The target is a heme NO-binding protein from Pseudomonadota, or possibly one domain of it. The binding site combines a largely nonpolar helical surface with neighboring loops that carry prolines and arginines.

Target sequence: MYGLVNRALEELIIEKYGEEKWAETRKKARVEVEAFISNEPYPDDVTYHLVGAAHDILGFRVSDLMHEFGVRWMTKTAQENFGALLRAAGASLKEFLLNLPQFHAKVQLIYPKLRPPEFKCSDVGEDSLRLHYFSYRPGLVDFVAGLLDGLGEVYGALVTVTLLEAKAKGADHDVFEVKWISRAKSP

The starting design is a minibinder of 65 residues in three helices, the first of which makes most of the contacts.

Starting sequence: SSLFREMLLFMKEFGYALILPYATEEELKEVKEIVKKMEDAKTDEEAQRILDNFFGRLGRKINNR

Predicted starting complex, target first:
């Protein structure tokens, strides 16, 4: 796996529990790498040992970790690489979510072999909607929920995400209820 | 594929979806050429690296434009 996964875990643990808990996690995982380089590949078992140690020491579940990776990707990685493009996609959280279907449709016209996640909206209210999530990639609902919470931070909205229907439980696809409280921000 | 690998692939595909609508016609020609090179790569790690390097560069170029 690329070092960005291991760095995100390191940063998460340091932020929430401090450097001492990170050092304890590294020691338990028997990871001798002192600094991860984001674009460098590392053995997959380095990541698994770190996640296992974090679970044993800190009580992290993989679902909580996936959610936090989603938040951090949206608030850090995506902003650093695509921040202006994200803001161009929507001036508000609601506008961004309503525009998501058009991104998938446009990519299919430009390059049909690229298979991005597909989103559709329904039950659109003033401060809520249902977000339909379609992907051939299994097991990412917690990560997507984290992306949505992170998107709330980007737009200054307090977001609540609830999984209403789960593909993993036999539904056709995953459906999230997304509710928000927008904070007025002056430029 | 592991859960973390699926997550990384999602992040790349979603990132591509954000940048491709804003690419010029010349940049889209580059995308097609890079995908061809990626398809001809000998390993998945090589293919991944080719794709990441290109879209990272293109994404920053478009974002800063």
């Amino acid at each position: 796996m690329y070092g960005l996964v291991n760095r995100a875990l390191e940063e998460l643990i340091i932020e929430k529990y401090g450097e001492e808990k990170w050092a304890e996690t590294r020691k338990k995982a028997r990871v001798e790498v002192e600094a991860f380089i984001s674009n460098e590949p590392y053995p997959d078992d380095v990541t698994y040992h770190l996640v296992g140690a974090a679970h044993d020491i800190l009580g992290f579940r993989v679902s909580d970790l996936m959610h936090e990776f989603g938040v951090r990707w949206m608030t850090k990685t995506a902003q650093e690489n695509f921040g202006a493009l994200l803001r161009a996609a929507g001036a508000s959280l609601k506008e961004f979510l309503l525009n998501l279907p058009q991104f998938h449709a446009k990519v299919q016209l430009i390059y049909p072999k690229l298979r991005p996640p597909e989103f559709k909206c329904s039950d659109v209210g003033e401060d809520s909607l249902r977000l339909h999530y379609f992907s051939y990639r299994p097991g990412l609902v917690d990560f997507v929920a984290g992306l949505l919470d992170g998107l709330g931070e980007v737009y200054g909205a307090l977001v609540t995400v609830t999984l209403l229907e789960a593909k993993a439980k036999g539904a056709d696809h995953d459906v999230f209820e997304v509710k928000w409280i927008s904070r007025a921000k002056s430029p | 594929s592991s859960l973390f690998r699926e997550m990384l692939l999602f992040m790349k595909e979603f990132g591509y979806a954000l940048i491709l609508p804003y690419a010029t016609e010349e940049e889209l020609k580059e995308v097609k050429e890079i995908v061809k090179k990626m398809e001809d790569a000998k390993t998945d790690e090589e293919a991944q690296r080719i794709l990441d390097n290109f879209f990272g560069r293109l994404g920053r170029k478009i974002n800063n434009r």

All structures and effects described here are computed, by modelling each complex and scoring its interface, and none is measured. Each step mutates the template, meaning the best design so far, and is compared with it.

The first step is R5Y, in helix 1 of the binder, where the arginine forms a salt bridge with target D44. The mutation is predicted to be neutral, and the template is unchanged. The tyrosine finds no lasting partner, so the salt bridge appears dispensable, as solvent-exposed ion pairs often are.

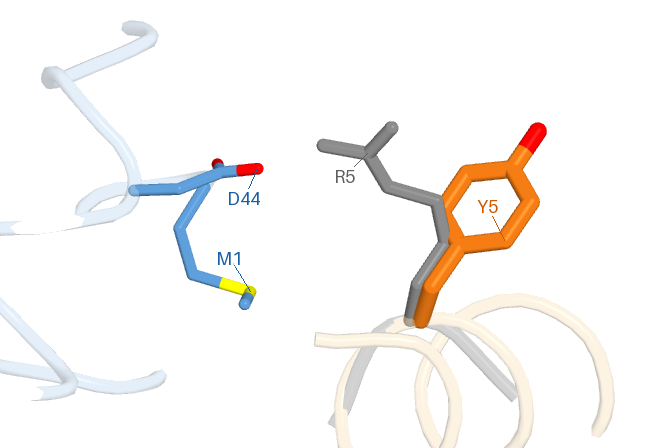
R5Y near target M1 and D44, with the old side chain in gray, the new one in orange and target residues in blue. Dashes in these pictures mark polar contacts in a single prediction; only those that persist from model to model count as bonds in the text.

The next step combines M11Q, Y22F, K36E and Q48L. In the binder, M11 lies against target W73 and F143, and Y22, in the loop after helix 1, against target L85. K36 in helix 2 has no persistent contact, and Q48 in helix 3 only grazes target Y2. The combination outperforms the template in silico, and all four mutations are carried forward. Q11 keeps the methionine's partners, E36 remains free, and L48 brushes target Y111 and L114. F22 adds target A88 and A89 to its contact with L85. Losing the hydroxyl may suit this nonpolar patch, although no single mutation can be credited.

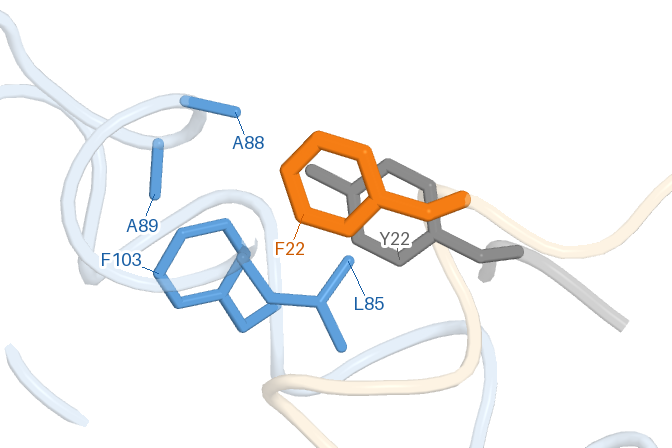
Y22F with target L85, A88, A89 and F103.

L3F, F4N, L9M and Y16F then alter helix 1 together. Binder L3 touches target M66 and G139, while F4 nestles among target M1, V5, T47, Y48, L65, M66 and F69. Binder L9 meets target R137, and Y16 meets target L114. Predicted binding is much weaker, and the set is discarded. M9 and F16 keep the same partners and F3 trades target G139 for M1, but N4 retains only target M1. Replacing a large hydrophobic ring with a small amide is the likeliest cause, though it is not tested alone.

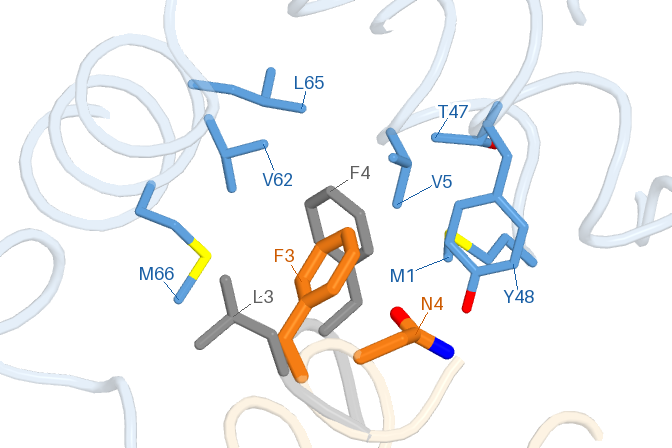
F4N and L3F with target M1, V5, T47, Y48, V62, L65 and M66.

A17F and L28Y enlarge two binder side chains. A17 in helix 1 faces target F103, and L28 in helix 2 is just within reach of target I110. The pair is far inferior by the score and is dropped. F17 contacts target L100, F103 and H104, and Y28 rests on target I110, but binder E13 loses its hydrogen bond to the backbone of target R115. A ring in place of alanine may crowd helix 1 out of position, although the tyrosine could also contribute.

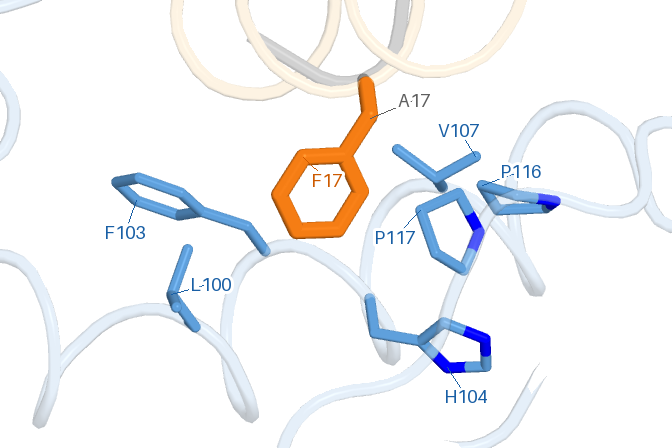
A17F with target L100, F103, H104, V107, P116 and P117.

F14H changes a helix 1 residue surrounded by target W73, L100, P117 and F119. It is predicted to be strongly deleterious, and the template keeps F14. The model cannot place the histidine reliably, so its contacts are unknown. A polar imidazole is probably a poor fit here, since burying its nitrogens is costly without hydrogen-bonding partners.

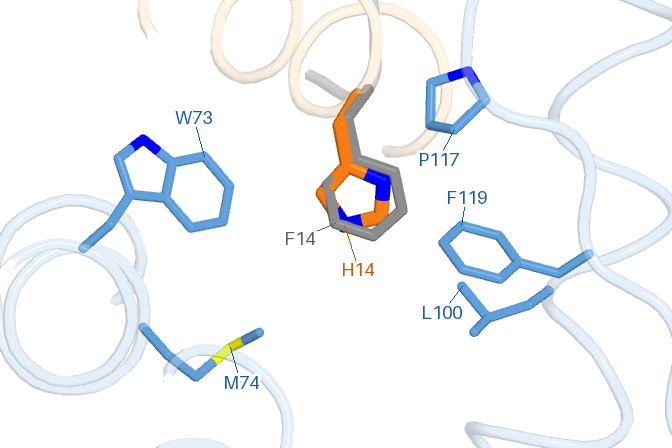
F14H with target W73, M74, L100, P117 and F119.

In L9F, the binder leucine being replaced leans against target R137. The variant is superior by the score and becomes the template. F9 has the same partner, while elsewhere binder A17 gains target P116 and binder V35 gains target L114. An aromatic face can lie along an arginine and interact with its positive charge, which may explain the gain.

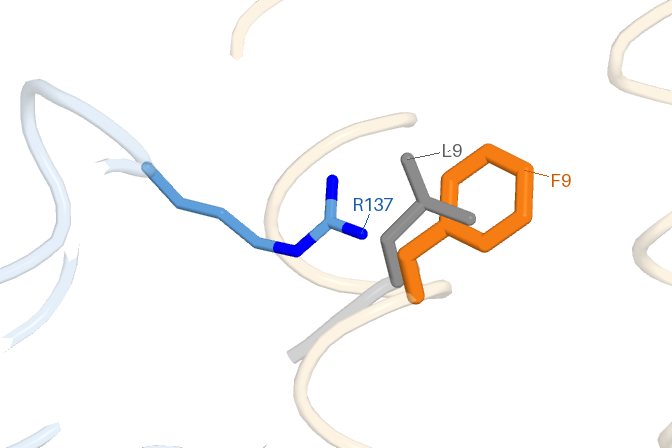
L9F beside target R137.

K12L replaces a helix 1 lysine that makes no sustained contact with the target. Predicted binding is stronger, and L12 is retained. The leucine has no regular partner in this model either, so direct contacts do not explain the result. Binder Y16, L18 and L20 gain contacts with target V107, F96 and K106, respectively, and the salt bridge from binder R5 disappears, suggesting a small adjustment of the helix.

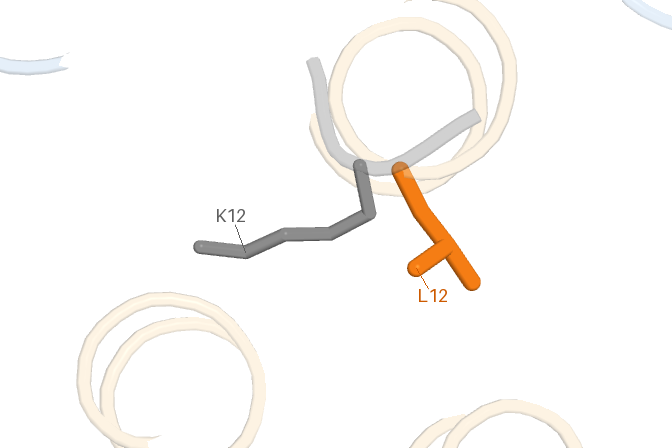
K12L, with no target residue near enough to be drawn.

L28Q and F54Q put glutamines in helices 2 and 3, at positions that do not consistently touch the target in the current template. Together they are predicted to be beneficial, and both join the template. Q28 reaches target I110, while Q54 makes no lasting contact. Binder F14 shifts from target P117 and F119 toward F96, and binder L18 gains target F82. The benefit may come from this repacking, but the two mutations cannot be separated.

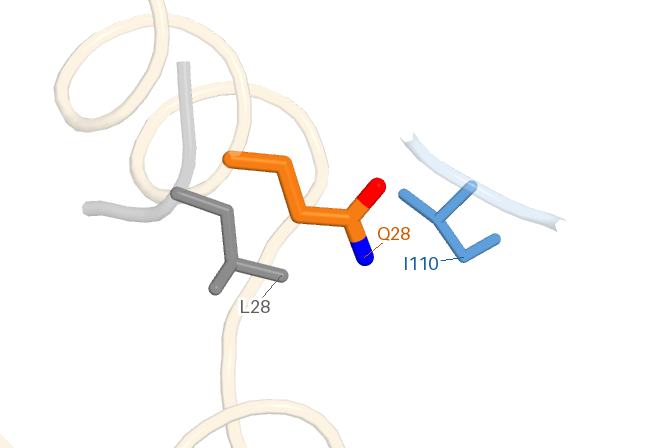
L28Q beside target I110.

K32Y alters a helix 2 residue that lies along target Y111. The score is essentially level, so the lysine stays. Y32 keeps that contact and adds a hydrogen bond to the backbone of target I110. Such a bond may do little more than replace one with water.

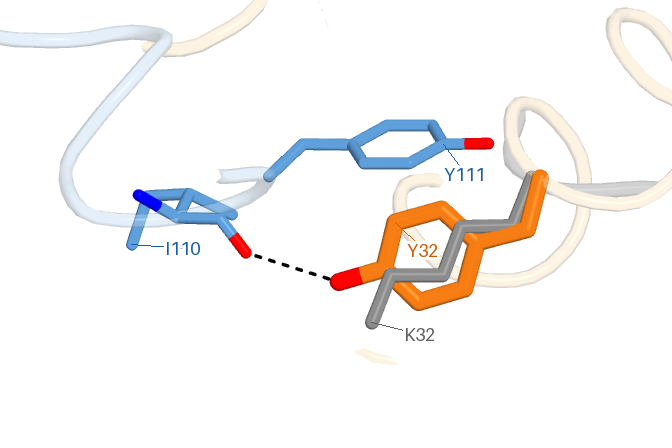
K32Y with target I110 and Y111.

Y16F and L20I are conservative mutations in helix 1. Binder Y16 contacts target Y111 and L114, and binder L20 contacts target K106, V107 and I110. The pair performs about as well as the template in silico and is not adopted. F16 exchanges target Y111 for V107 and I110, and I20 keeps the leucine's neighbors. Similar nonpolar contacts seem to serve equally well here.

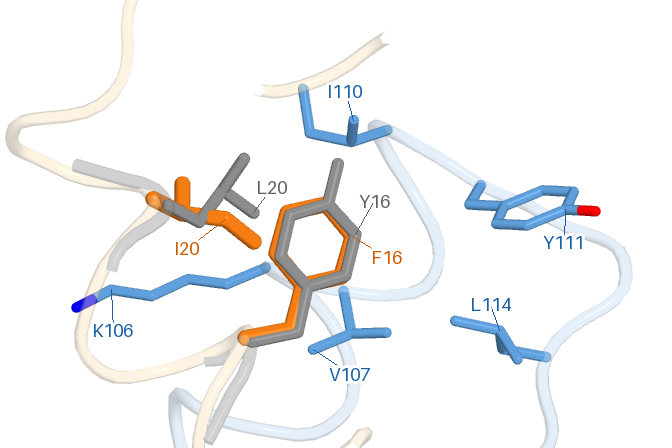
Y16F and L20I with target K106, V107, I110, Y111 and L114.

L20Y places a larger residue where the binder leucine meets target K106, V107 and I110. Predicted binding scarcely changes, and L20 remains. The tyrosine touches the same residues. Since isoleucine is also accommodated, this position seems open enough to accept several shapes.

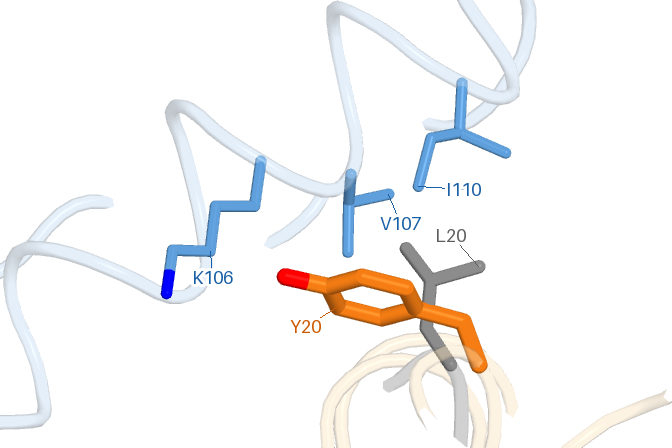
L20Y with target K106, V107 and I110.

The following step pairs F10L with L48F. Binder F10 sits in a pocket of target P117, Y133, L140, F143, V144 and L147, and binder L48 touches target Y2. The pair is predicted to be neutral, leaving the template as it is. L10 keeps only target P117, L140 and F143, while F48 moves to target L4 and binder F14 gains target M74 and H104. Either leucine fills enough of the pocket or the other changes compensate.

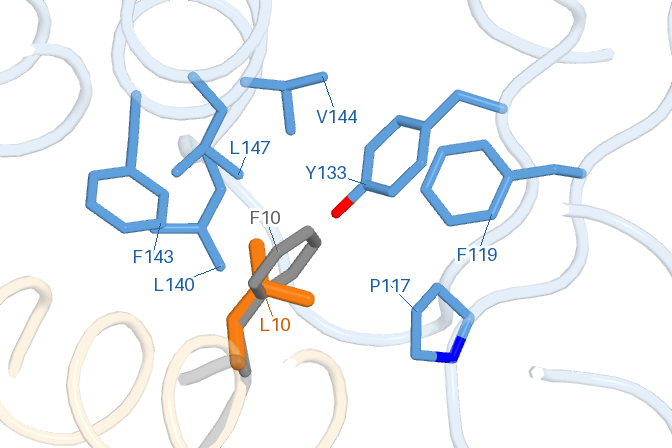
F10L with target P117, F119, Y133, L140, F143, V144 and L147.

F4M, G15L, D44Y and L48T span helices 1 and 3. Binder F4 now contacts target M1, V5 and F69, and binder G15 skims target F82. The binder's D44 has no stable partner, and its L48 meets target Y2. This variant underperforms in silico and is set aside. L15 reaches target W73 and F82, Y44 grazes target Y2, and T48 stays against it. M4 keeps only target F69, and binder L18 loses target F82 and F96. Losing the ring at position 4 is again a plausible cause, as is crowding by the new leucine.

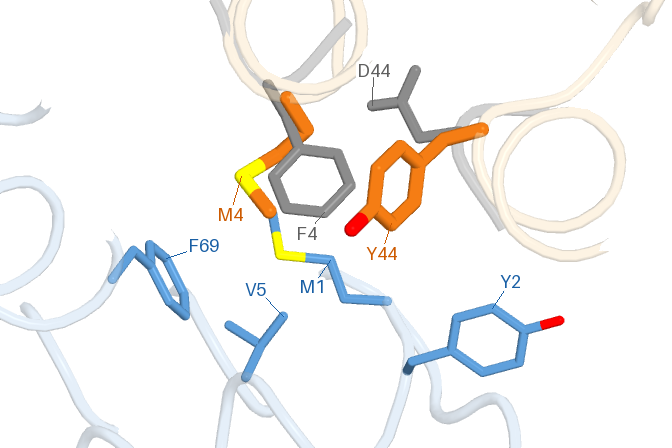
F4M and D44Y with target M1, Y2, V5 and F69.

F9V, Q11V, A17P and L18M all fall in helix 1. Binder F9 contacts target R137, and Q11 contacts target W73 and F143. Binder A17 faces target F103, and L18 lies among target F82, F96 and F103. The set is inferior by the score and is not kept. Both valines preserve the earlier partners and P17 adds target V107, but M18 leaves the aromatic cluster for target L86. That loss may matter, as may helix stability, since proline lacks a backbone NH and valine forms helices poorly.

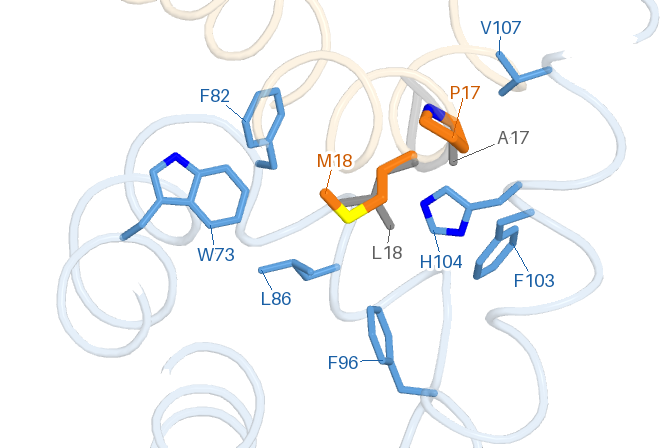
L18M and A17P with target W73, F82, L86, F96, F103, H104 and V107.

E13Q removes a charge from helix 1. The glutamate forms a salt bridge with target R137, hydrogen-bonds to the backbone of target R115 and lies along target L114 to P116. Predicted binding is about the same, and E13 is kept. Q13 gives up both polar interactions but hydrogen-bonds to target H104 and touches target L114, P116 and P117, which may offset the loss.

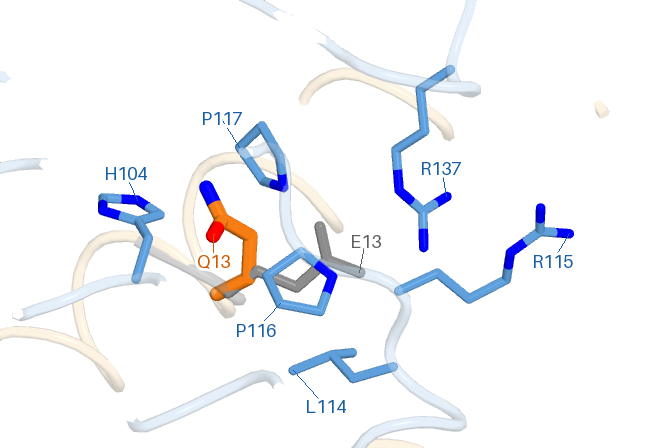
E13Q with target H104, L114, R115, P116, P117 and R137.

The best design overall carries L9F, M11Q, K12L, Y22F, L28Q, K36E, Q48L and F54Q. It is far superior to the starting design by the score, and its interface is modelled with confidence.

Final sequence: SSLFREMLFFQLEFGYALILPFATEEEQKEVKEIVEKMEDAKTDEEALRILDNQFGRLGRKINNR

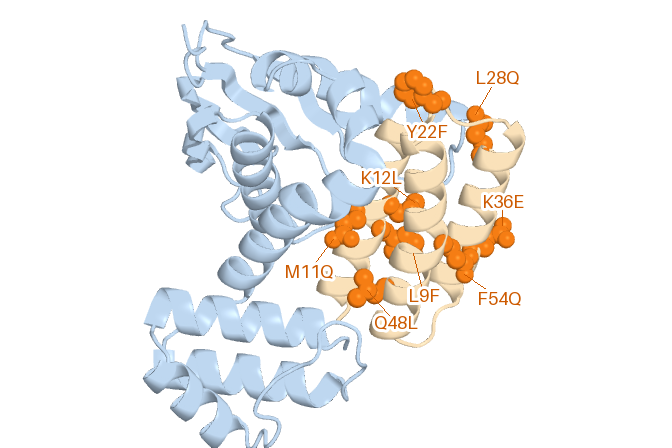
The final complex, with the target in pale blue, the binder in pale orange and side chains that differ from the start as orange spheres.

For this target, the predictions favor a helix with a well-fitted hydrophobic face. The clearest preference is for binder F14, near target W73, F96, L100 and F103. Binder F4 against target M1, V5 and F69, and binder L18 against the target's aromatic cluster, also appear worth keeping, though the evidence comes from combined mutations. Binder M7 covers target M66, F69 and F143, and position 10 fills the pocket beside target L140 and F143 with phenylalanine or perhaps leucine. Around this core, the models favor an aromatic residue at binder position 9 against target R137, leucine over lysine at 12 and, less certainly, phenylalanine at 22 against target L85.

Binder positions 16, 20 and 32 tolerate some variety, and the salt bridges from positions 5 and 13 appear optional. The predictions argue against histidine at 14 and, more tentatively, against giving up the ring at 4 or replacing the small alanine at 17 with a bulky residue or proline.